The site on this Bacillota methyltransferase posed a mixed chemical problem: nonpolar side chains from a helix and a neighbouring strand lay among acidic residues, so an antibody Fv had to cover greasy surface while accommodating charge. All structures and binding effects described here were predicted by a model, and none is an experimental finding.

Target sequence: MDKILIEVFVPALARTYDVYIPLTTKLWEVETLLTGAIEELSNDYFAATRDTVLCVRTTGSVLDIGMSAQESGLHHGSRLMLI

Starting Fv: VH: EVQLVESGGGLVQPGGSLRLSCAASGFKFNLYEMNWVRQAPGKGLEWVGEILNIVERGTTHYAESVKGRFTISRDDSKNSLYLQMNSLKTEDTAVYYCARVDYSPRSFYIRTPKPSPWGQGTTVTVSS VL: DIVMTQTPLSLSVTPGQPASISCKSSQSLVDDVGITFLNWVLQKPGQSPQRLIYEVSNRVSGVPDRFSGSGSGTDFTLKISRVEAEDVGVYYCMQSFDYLTFGQGTKLEIK

Structure prediction before any mutation:
Amino acid sequence: MDKILIEVFVPALARTYDVYIPLTTKLWEVETLLTGAIEELSNDYFAATRDTVLCVRTTGSVLDIGMSAQESGLHHGSRLMLI
Amino acid sequence: EVQLVESGGGLVQPGGSLRLSCAASGFKFNLYEMNWVRQAPGKGLEWVGEILNIVERGTTHYAESVKGRFTISRDDSKNSLYLQMNSLKTEDTAVYYCARVDYSPRSFYIRTPKPSPWGQGTTVTVSS
Amino acid sequence: DIVMTQTPLSLSVTPGQPASISCKSSQSLVDDVGITFLNWVLQKPGQSPQRLIYEVSNRVSGVPDRFSGSGSGTDFTLKISRVEAEDVGVYYCMQSFDYLTFGQGTKLEIK
Repeated sequence: MDKILIEVFVPALARTYDVYIPLTTKLWEVETLLTGAIEELSNDYFAATRDTVLCVRTTGSVLDIGMSAQESGLHHGSRLMLI
Repeated sequence: EVQLVESGGGLVQPGGSLRLSCAASGFKFNLYEMNWVRQAPGKGLEWVGEILNIVERGTTHYAESVKGRFTISRDDSKNSLYLQMNSLKTEDTAVYYCARVDYSPRSFYIRTPKPSPWGQGTTVTVSS
Repeated sequence: DIVMTQTPLSLSVTPGQPASISCKSSQSLVDDVGITFLNWVLQKPGQSPQRLIYEVSNRVSGVPDRFSGSGSGTDFTLKISRVEAEDVGVYYCMQSFDYLTFGQGTKLEIK
């Protein structure tokens, strides 16, 4: 399995997105793509900052963006939050 | 507004070279893989090649019919896609389109109903 | 190489009547997480191509609801419930699972 389909909740937009992400790409690269795409979709209403984090929605655990989705234990249907 | 505008087409002799450009606007160009697709007169659509986004280090892939002769490049700072065509043949005569593909099995994407834009095309004619 | 085969290659339809176009792929277009990379593209006379349908059945924004896609695995169908004059052009199925390849195209004409 090279990719997983996940949900990403963005509280600033009150929106959830279905996102197809690679398993082995480091999460900092995934976050770069994700924030850029959401900025575009929201016409910059959402704008990433140095404080923006990617975390597990249910536990609030901040993901180590030096790890991949696979290394972080993410799977199909994982629910994340971008703050 | 999302736009892709190709330019650089023209008449060239067999064995010649030509460089096509595609200017992108209205979207974050660096996020997307980009494709060149061509259409010979009276024929269907034929994929020419792709260039992946910055996260994939701009990796390129080509159709067998153009491999070794065509080179795709991009300049994300100028929102521009390029196709360098060398050793042109009469069978390369076509309208060339640049196209944004929002997804592939090897890329990141967000599932949305937004359009997948194509440019207006630029015509390349290779003849004696 | 994924080969896309369309039938019919030409279709002449009375305005207001339905139209149906079939597309068959030489292999499955479904990935490990269940996304099917099958698209429908329309090229109207004198225009550049435009995508109508993505992921088999999802309409791109602005596409009329008389267009619908269906299918699974290797067999796909585009239907137009009531053909209008503005629907003339060449319809291509396009897979984006392994690079891009296109069907031969189906030319839709009004009769």

Numbering is sequential along each chain, and antibody residues are marked VH or VL. Initially, the third VH loop paired with the backbone of target Asp18 and Tyr20 and placed VH Phe108 and Ile110 between strand and helix. The first VL loop gathered around target Tyr20. Each step was compared with the reference, the best design up to that point.

The first step changed VH asparagine 53 to isoleucine, VH tyrosine 109 to methionine and VL aspartate 31 to methionine. The predicted effect was negative. VH Ile53 gained packing against target Leu33, and VH Met109 kept the backbone hydrogen bond to target Tyr20. However, VL Met31 lost the aspartate's hydrogen bond to that tyrosine, which may have outweighed the added packing.

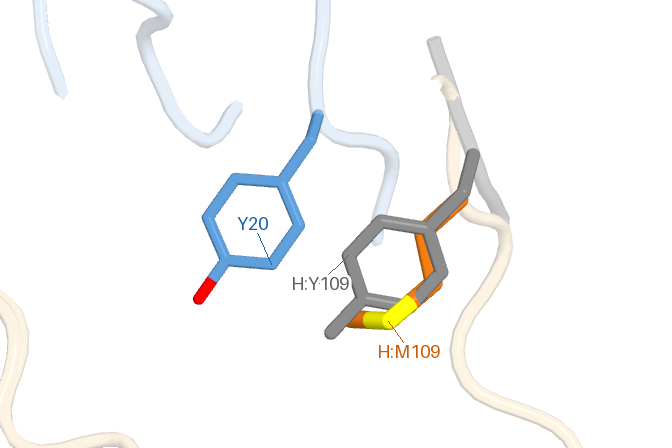
VH tyrosine 109 to methionine beside target Tyr20, with the old side chain gray, the new one orange and the target blue. The close-ups each come from a single predicted structure, whose polar contacts are dashed; the text follows the consensus of the predictions, so the two can differ.

Changing VH lysine 28 to glutamine, tyrosine 32 to glutamate and proline 105 to glycine had a strongly positive predicted effect, and this design became the reference. VH Gln28 replaced a salt bridge to target Glu39 with a hydrogen bond. VH Glu32 gave up the tyrosine's hydrogen bond to target Glu40 and put a like charge nearby, but VH Arg100 now formed a salt bridge with Glu40. That pairing, or the backbone freedom of glycine, may have helped, though no change was isolated.

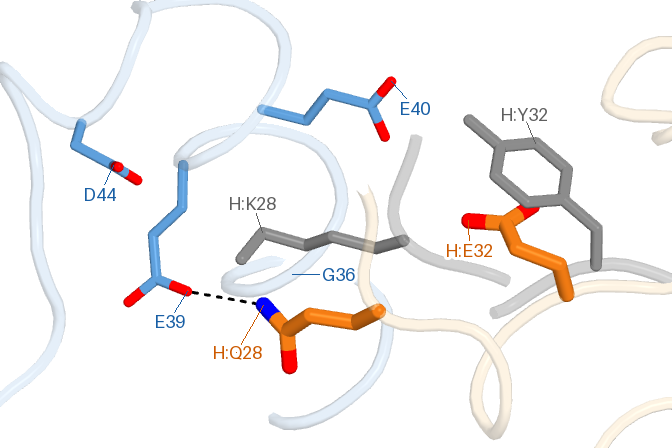
VH lysine 28 to glutamine and tyrosine 32 to glutamate near target Gly36, Glu39 and Glu40.

Next came VH phenylalanine 108 to proline, tyrosine 109 to phenylalanine and arginine 111 to glycine, with a strongly negative predicted effect. VH Phe108 had touched target Val19, Ile21, Leu33, Leu34 and Ala37, whereas proline reached only Pro22. The backbone bonds to target Asp18 and Tyr20 disappeared and the pose shifted, suggesting that this stretch anchored the antibody.

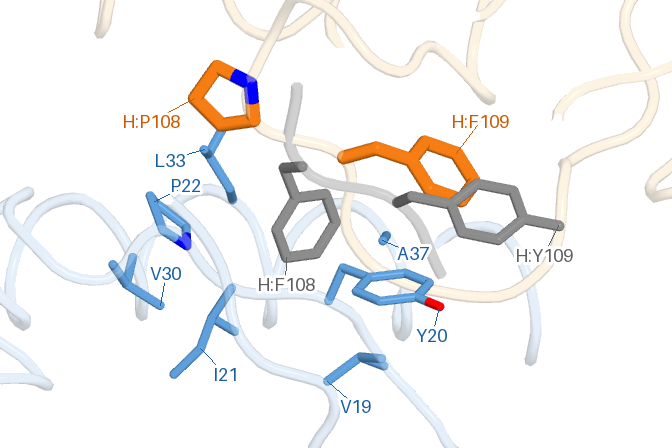
VH phenylalanine 108 to proline and tyrosine 109 to phenylalanine near target Val19, Tyr20 and Pro22.

For VH glutamine 28 to serine, leucine 31 to valine and valine 55 to tryptophan, the predicted effect was strongly negative. The tryptophan added contacts with target Trp28 and Thr32 and a hydrogen bond to Glu29. Meanwhile, VH Ser28 lost target Glu39, VH Val31 lost Thr32, and VH Phe108 left Ala37. Extra bulk at one end of the helix apparently did not repay losses along it.

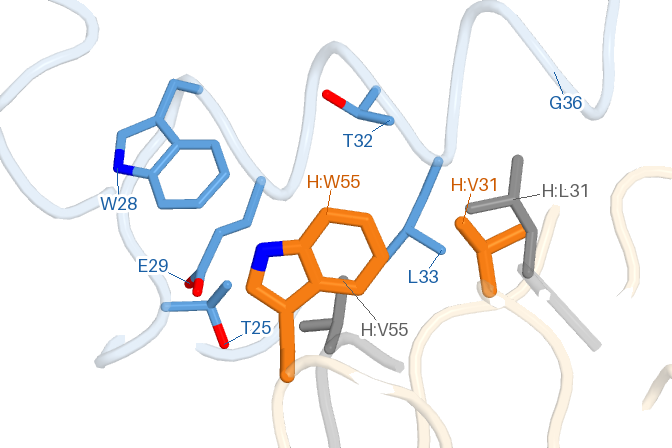
VH valine 55 to tryptophan and leucine 31 to valine near target Trp28, Glu29, Thr32 and Leu33.

VH leucine 31 to valine was then combined with VH isoleucine 110 to histidine and arginine 111 to threonine. The predicted effect was large and negative. The complex could not be modelled reliably, leaving the new contacts unknown. Polar histidine may have been a poor substitute for an isoleucine nestled among target Tyr17, Val19, Ala37 and Leu41.

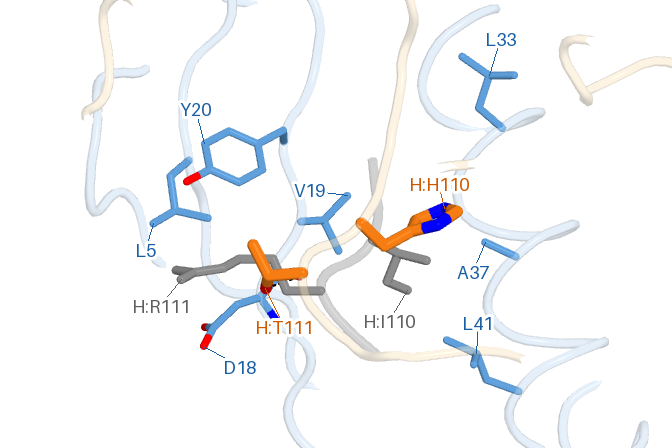
VH isoleucine 110 to histidine and arginine 111 to threonine near target Asp18, Val19 and Leu41.

Changing VH threonine 112 to leucine, VL aspartate 31 to asparagine and VL aspartate 32 to serine gave a strongly negative predicted effect. Although more hydrophobic, leucine only grazed target Tyr17 and Leu41, where threonine had packed. VL Asn31 kept the hydrogen bond to target Tyr20, but both it and VL Phe37 lost packing there, and VL Ser32 let go of target Met1.

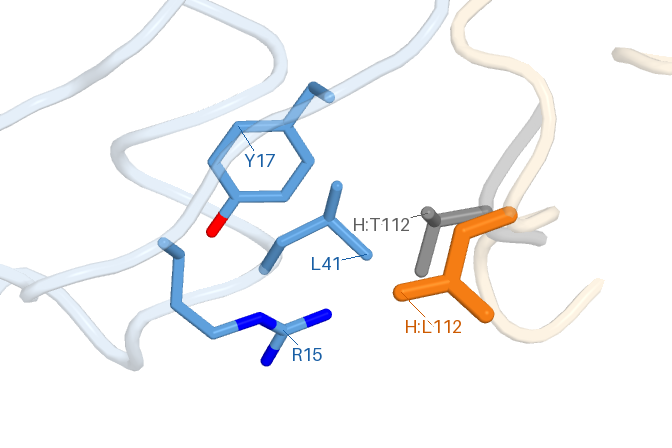
VH threonine 112 to leucine beside target Arg15, Tyr17 and Leu41.

The next step took VH phenylalanine 108 to tryptophan, VH tyrosine 109 to leucine and VL aspartate 32 to serine. Its predicted effect was strongly negative. Backbone pairing with target Tyr20 survived, but the tryptophan missed target Ile21, VL Phe37 left Tyr20, and VL Ser32 lost Met1. Several small losses of fit may have added up.

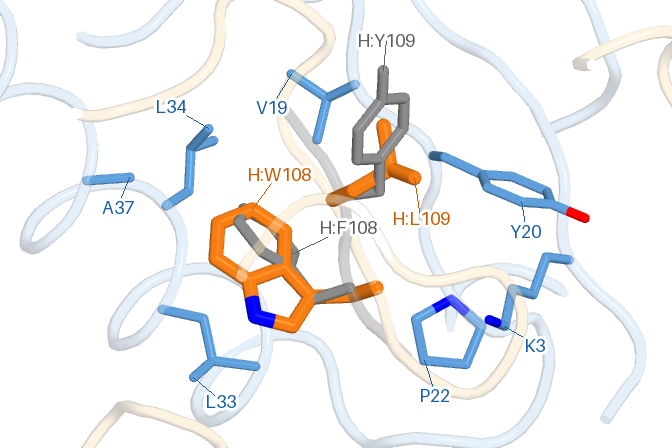
VH phenylalanine 108 to tryptophan and tyrosine 109 to leucine near target Val19, Tyr20 and Leu33.

With VH glutamine 28 to lysine, VH lysine 114 to arginine and VL serine 96 to glycine, the predicted effect was positive, and all were carried into a new reference. The restored VH Lys28 recovered its salt bridge to target Glu39. VH Arg114 kept the lysine's packing against target Glu40 and Leu41 and added a salt bridge to Glu40, while VH Arg57 paired with target Glu29. Better charge matching along the helix was a plausible cause, since VL position 96 made no lasting contact before or after.

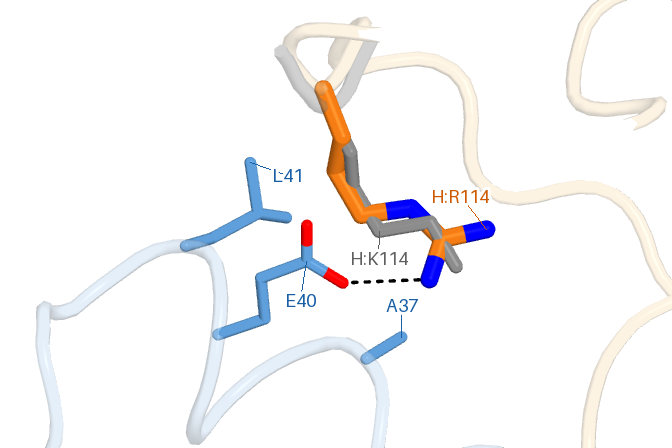
VH lysine 114 to arginine beside target Ala37, Glu40 and Leu41.

VH glutamate 56 to serine, VH arginine 111 to lysine and VL aspartate 32 to serine together had a strongly negative predicted effect. Lysine preserved the charge and the backbone bond to target Asp18, but lost the salt bridge, perhaps for lack of arginine's reach and forked tip. VH Arg57 also parted from target Glu29, and VH Phe108 from Ala37.

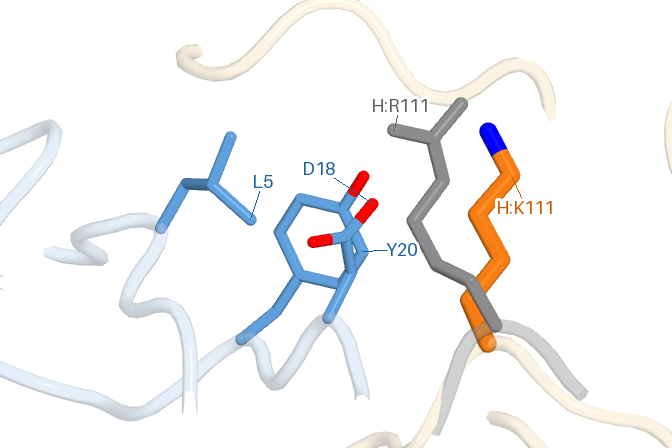
VH arginine 111 to lysine beside target Leu5, Asp18 and Tyr20.

After VH leucine 31 to valine, arginine 100 to lysine and phenylalanine 108 to arginine, the predicted effect was large and negative. The first two changes preserved their contacts. VH Arg108, however, lay against target Tyr20 instead of the nonpolar patch, VH Tyr109 moved onto the helix, and VH Ile110 lost target Val19 and Leu41. The cost of burying a charge probably drove this rearrangement.

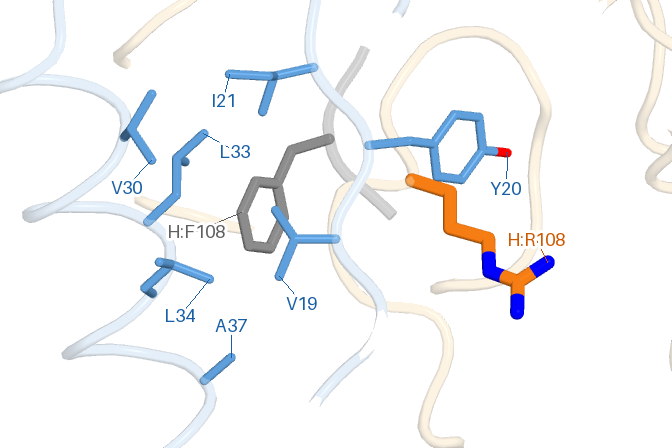
VH phenylalanine 108 to arginine near target Val19, Tyr20, Ile21 and Leu33.

Another step changed VH phenylalanine 27 to isoleucine, glycine 105 to tyrosine and phenylalanine 108 to tyrosine. The predicted effect was strongly negative. VH position 27 remained peripheral, and VH Tyr105 gained hydrogen bonds to target Asp2 and Lys3. VH Tyr108 lost the phenylalanine's packing and merely brushed target Lys3 and Tyr20, suggesting that the nonpolar patch did not readily accept a hydroxyl.

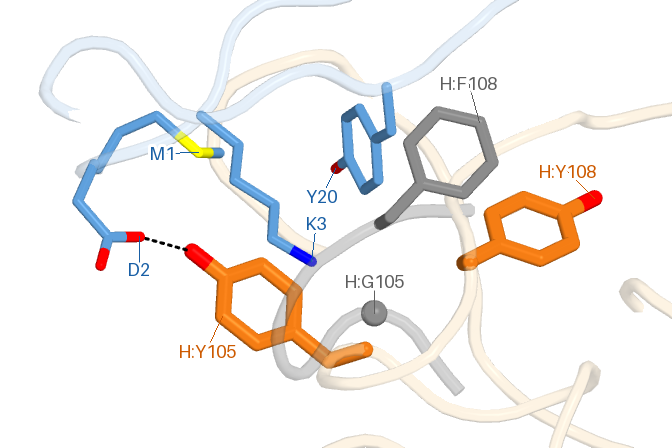
VH phenylalanine 108 to tyrosine and glycine 105 to tyrosine near target Met1, Asp2, Lys3 and Tyr20, with the old binder laid onto the new pose.

Combining VH arginine 57 to glycine, VH phenylalanine 108 to tryptophan and VL leucine 100 to isoleucine produced a negative predicted effect. Glycine removed the salt bridge to target Glu29. Tryptophan retained most of the patch but missed target Ala37, and VH Ile110 lost Val19, possibly through crowding by the larger ring. VL position 100 stayed out of steady contact.

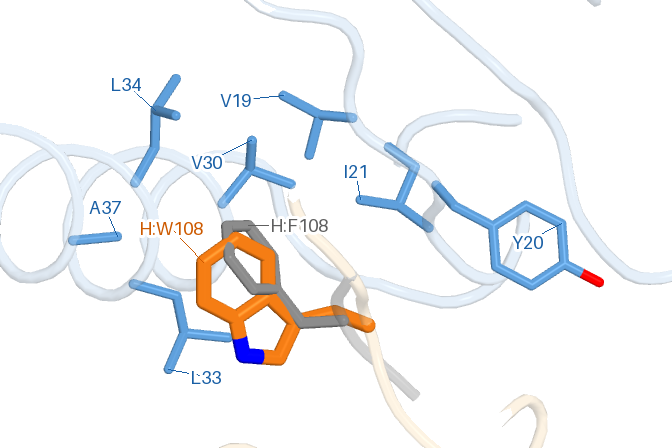
VH phenylalanine 108 to tryptophan among target Val19, Ile21, Leu33, Leu34 and Ala37.

For VH isoleucine 110 to tyrosine, VH threonine 112 to arginine and VL isoleucine 35 to phenylalanine, the predicted effect was strongly negative. Both new VH residues made polar contacts with target Glu40, but both lost Tyr17, and VH Tyr110 also lost Val19. VL Phe35 kept target Leu5 but not Tyr20. Further bonds to the helix seemed a poor trade for packing on the strand.

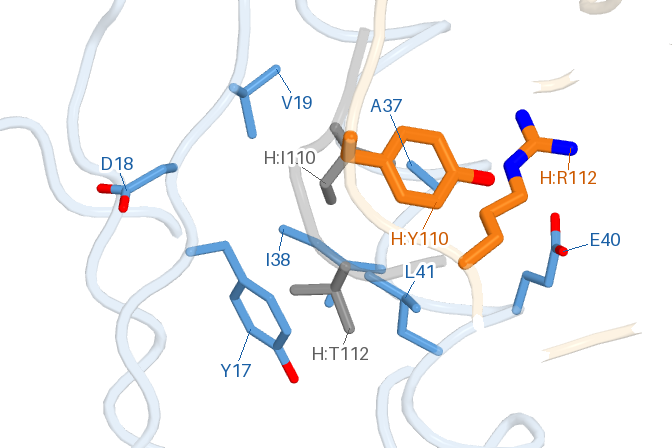
VH isoleucine 110 to tyrosine and threonine 112 to arginine near target Tyr17, Val19, Glu40 and Leu41.

VH glycine 105 to histidine, serine 107 to proline and isoleucine 110 to valine followed, and the predicted effect was negative. VH His105 remained marginal, while VH Pro107 gained a backbone bond to target Ile21. The shorter VH Val110 kept only target Val19, and VL Asp31 and Phe37 lost packing against target Tyr20. These losses probably exceeded the gain.

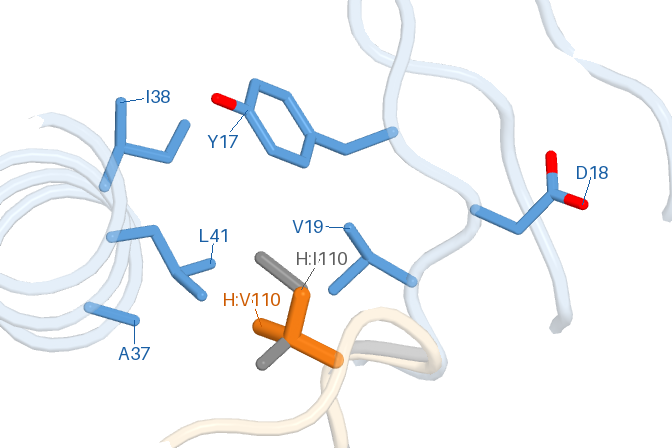
VH isoleucine 110 to valine among target Tyr17, Val19, Ala37 and Leu41.

Changing VH asparagine 30 to glycine, threonine 112 to glutamine and serine 116 to glycine had a negative predicted effect. VH Gln112 exchanged packing against target Tyr17 for a hydrogen bond to Arg15. The other positions had no steady target contact before or after, so the contacts could not distinguish that exchange from any cost of added flexibility.

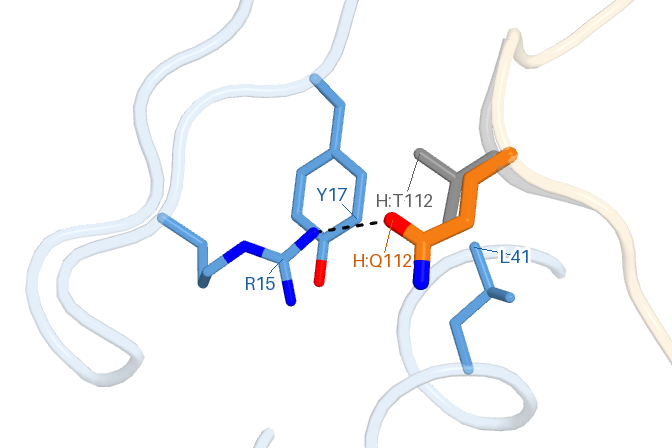
VH threonine 112 to glutamine beside target Arg15, Tyr17 and Leu41.

The best design overall was the reference established in the eighth step. It carried VH tyrosine 32 to glutamate, proline 105 to glycine and lysine 114 to arginine, plus VL serine 96 to glycine. Against the start, the predicted effect was strongly positive, and the interface was modelled with confidence.

Final Fv: VH: EVQLVESGGGLVQPGGSLRLSCAASGFKFNLEEMNWVRQAPGKGLEWVGEILNIVERGTTHYAESVKGRFTISRDDSKNSLYLQMNSLKTEDTAVYYCARVDYSGRSFYIRTPRPSPWGQGTTVTVSS VL: DIVMTQTPLSLSVTPGQPASISCKSSQSLVDDVGITFLNWVLQKPGQSPQRLIYEVSNRVSGVPDRFSGSGSGTDFTLKISRVEAEDVGVYYCMQGFDYLTFGQGTKLEIK

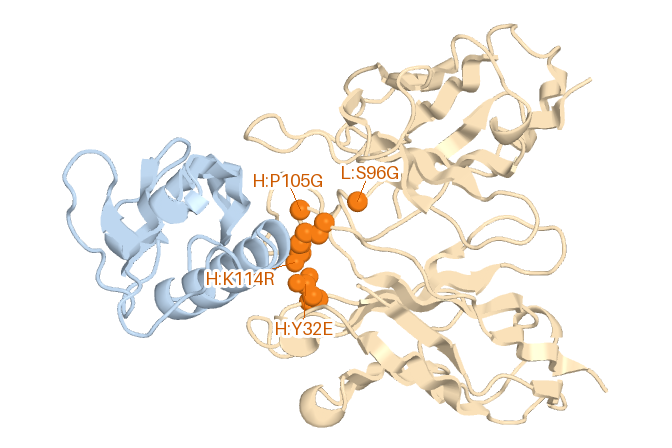
The final complex, with the target pale blue, the binder pale orange and side chains that differ from the start as orange spheres.

Because changes came in groups, the preferences at single positions remained inferences. The predictions favored a closely fitted nonpolar core of VH Phe108 and Ile110, flanked by VH Tyr109 and Arg111 pairing with the target strand and a compact VH Thr112 against target Tyr17 and Leu41. Around it they favored positive side chains facing the target's acids: VH Lys28 at Glu39, VH Arg57 at Glu29, VH Arg111 at Asp18, and VH Arg100 and Arg114 at Glu40. They also favored keeping VL Asp31, Ile35 and Phe37 around target Tyr20. They disfavored designs that resized the core residues, made them polar, or surrendered existing packing for new hydrogen bonds at the rim.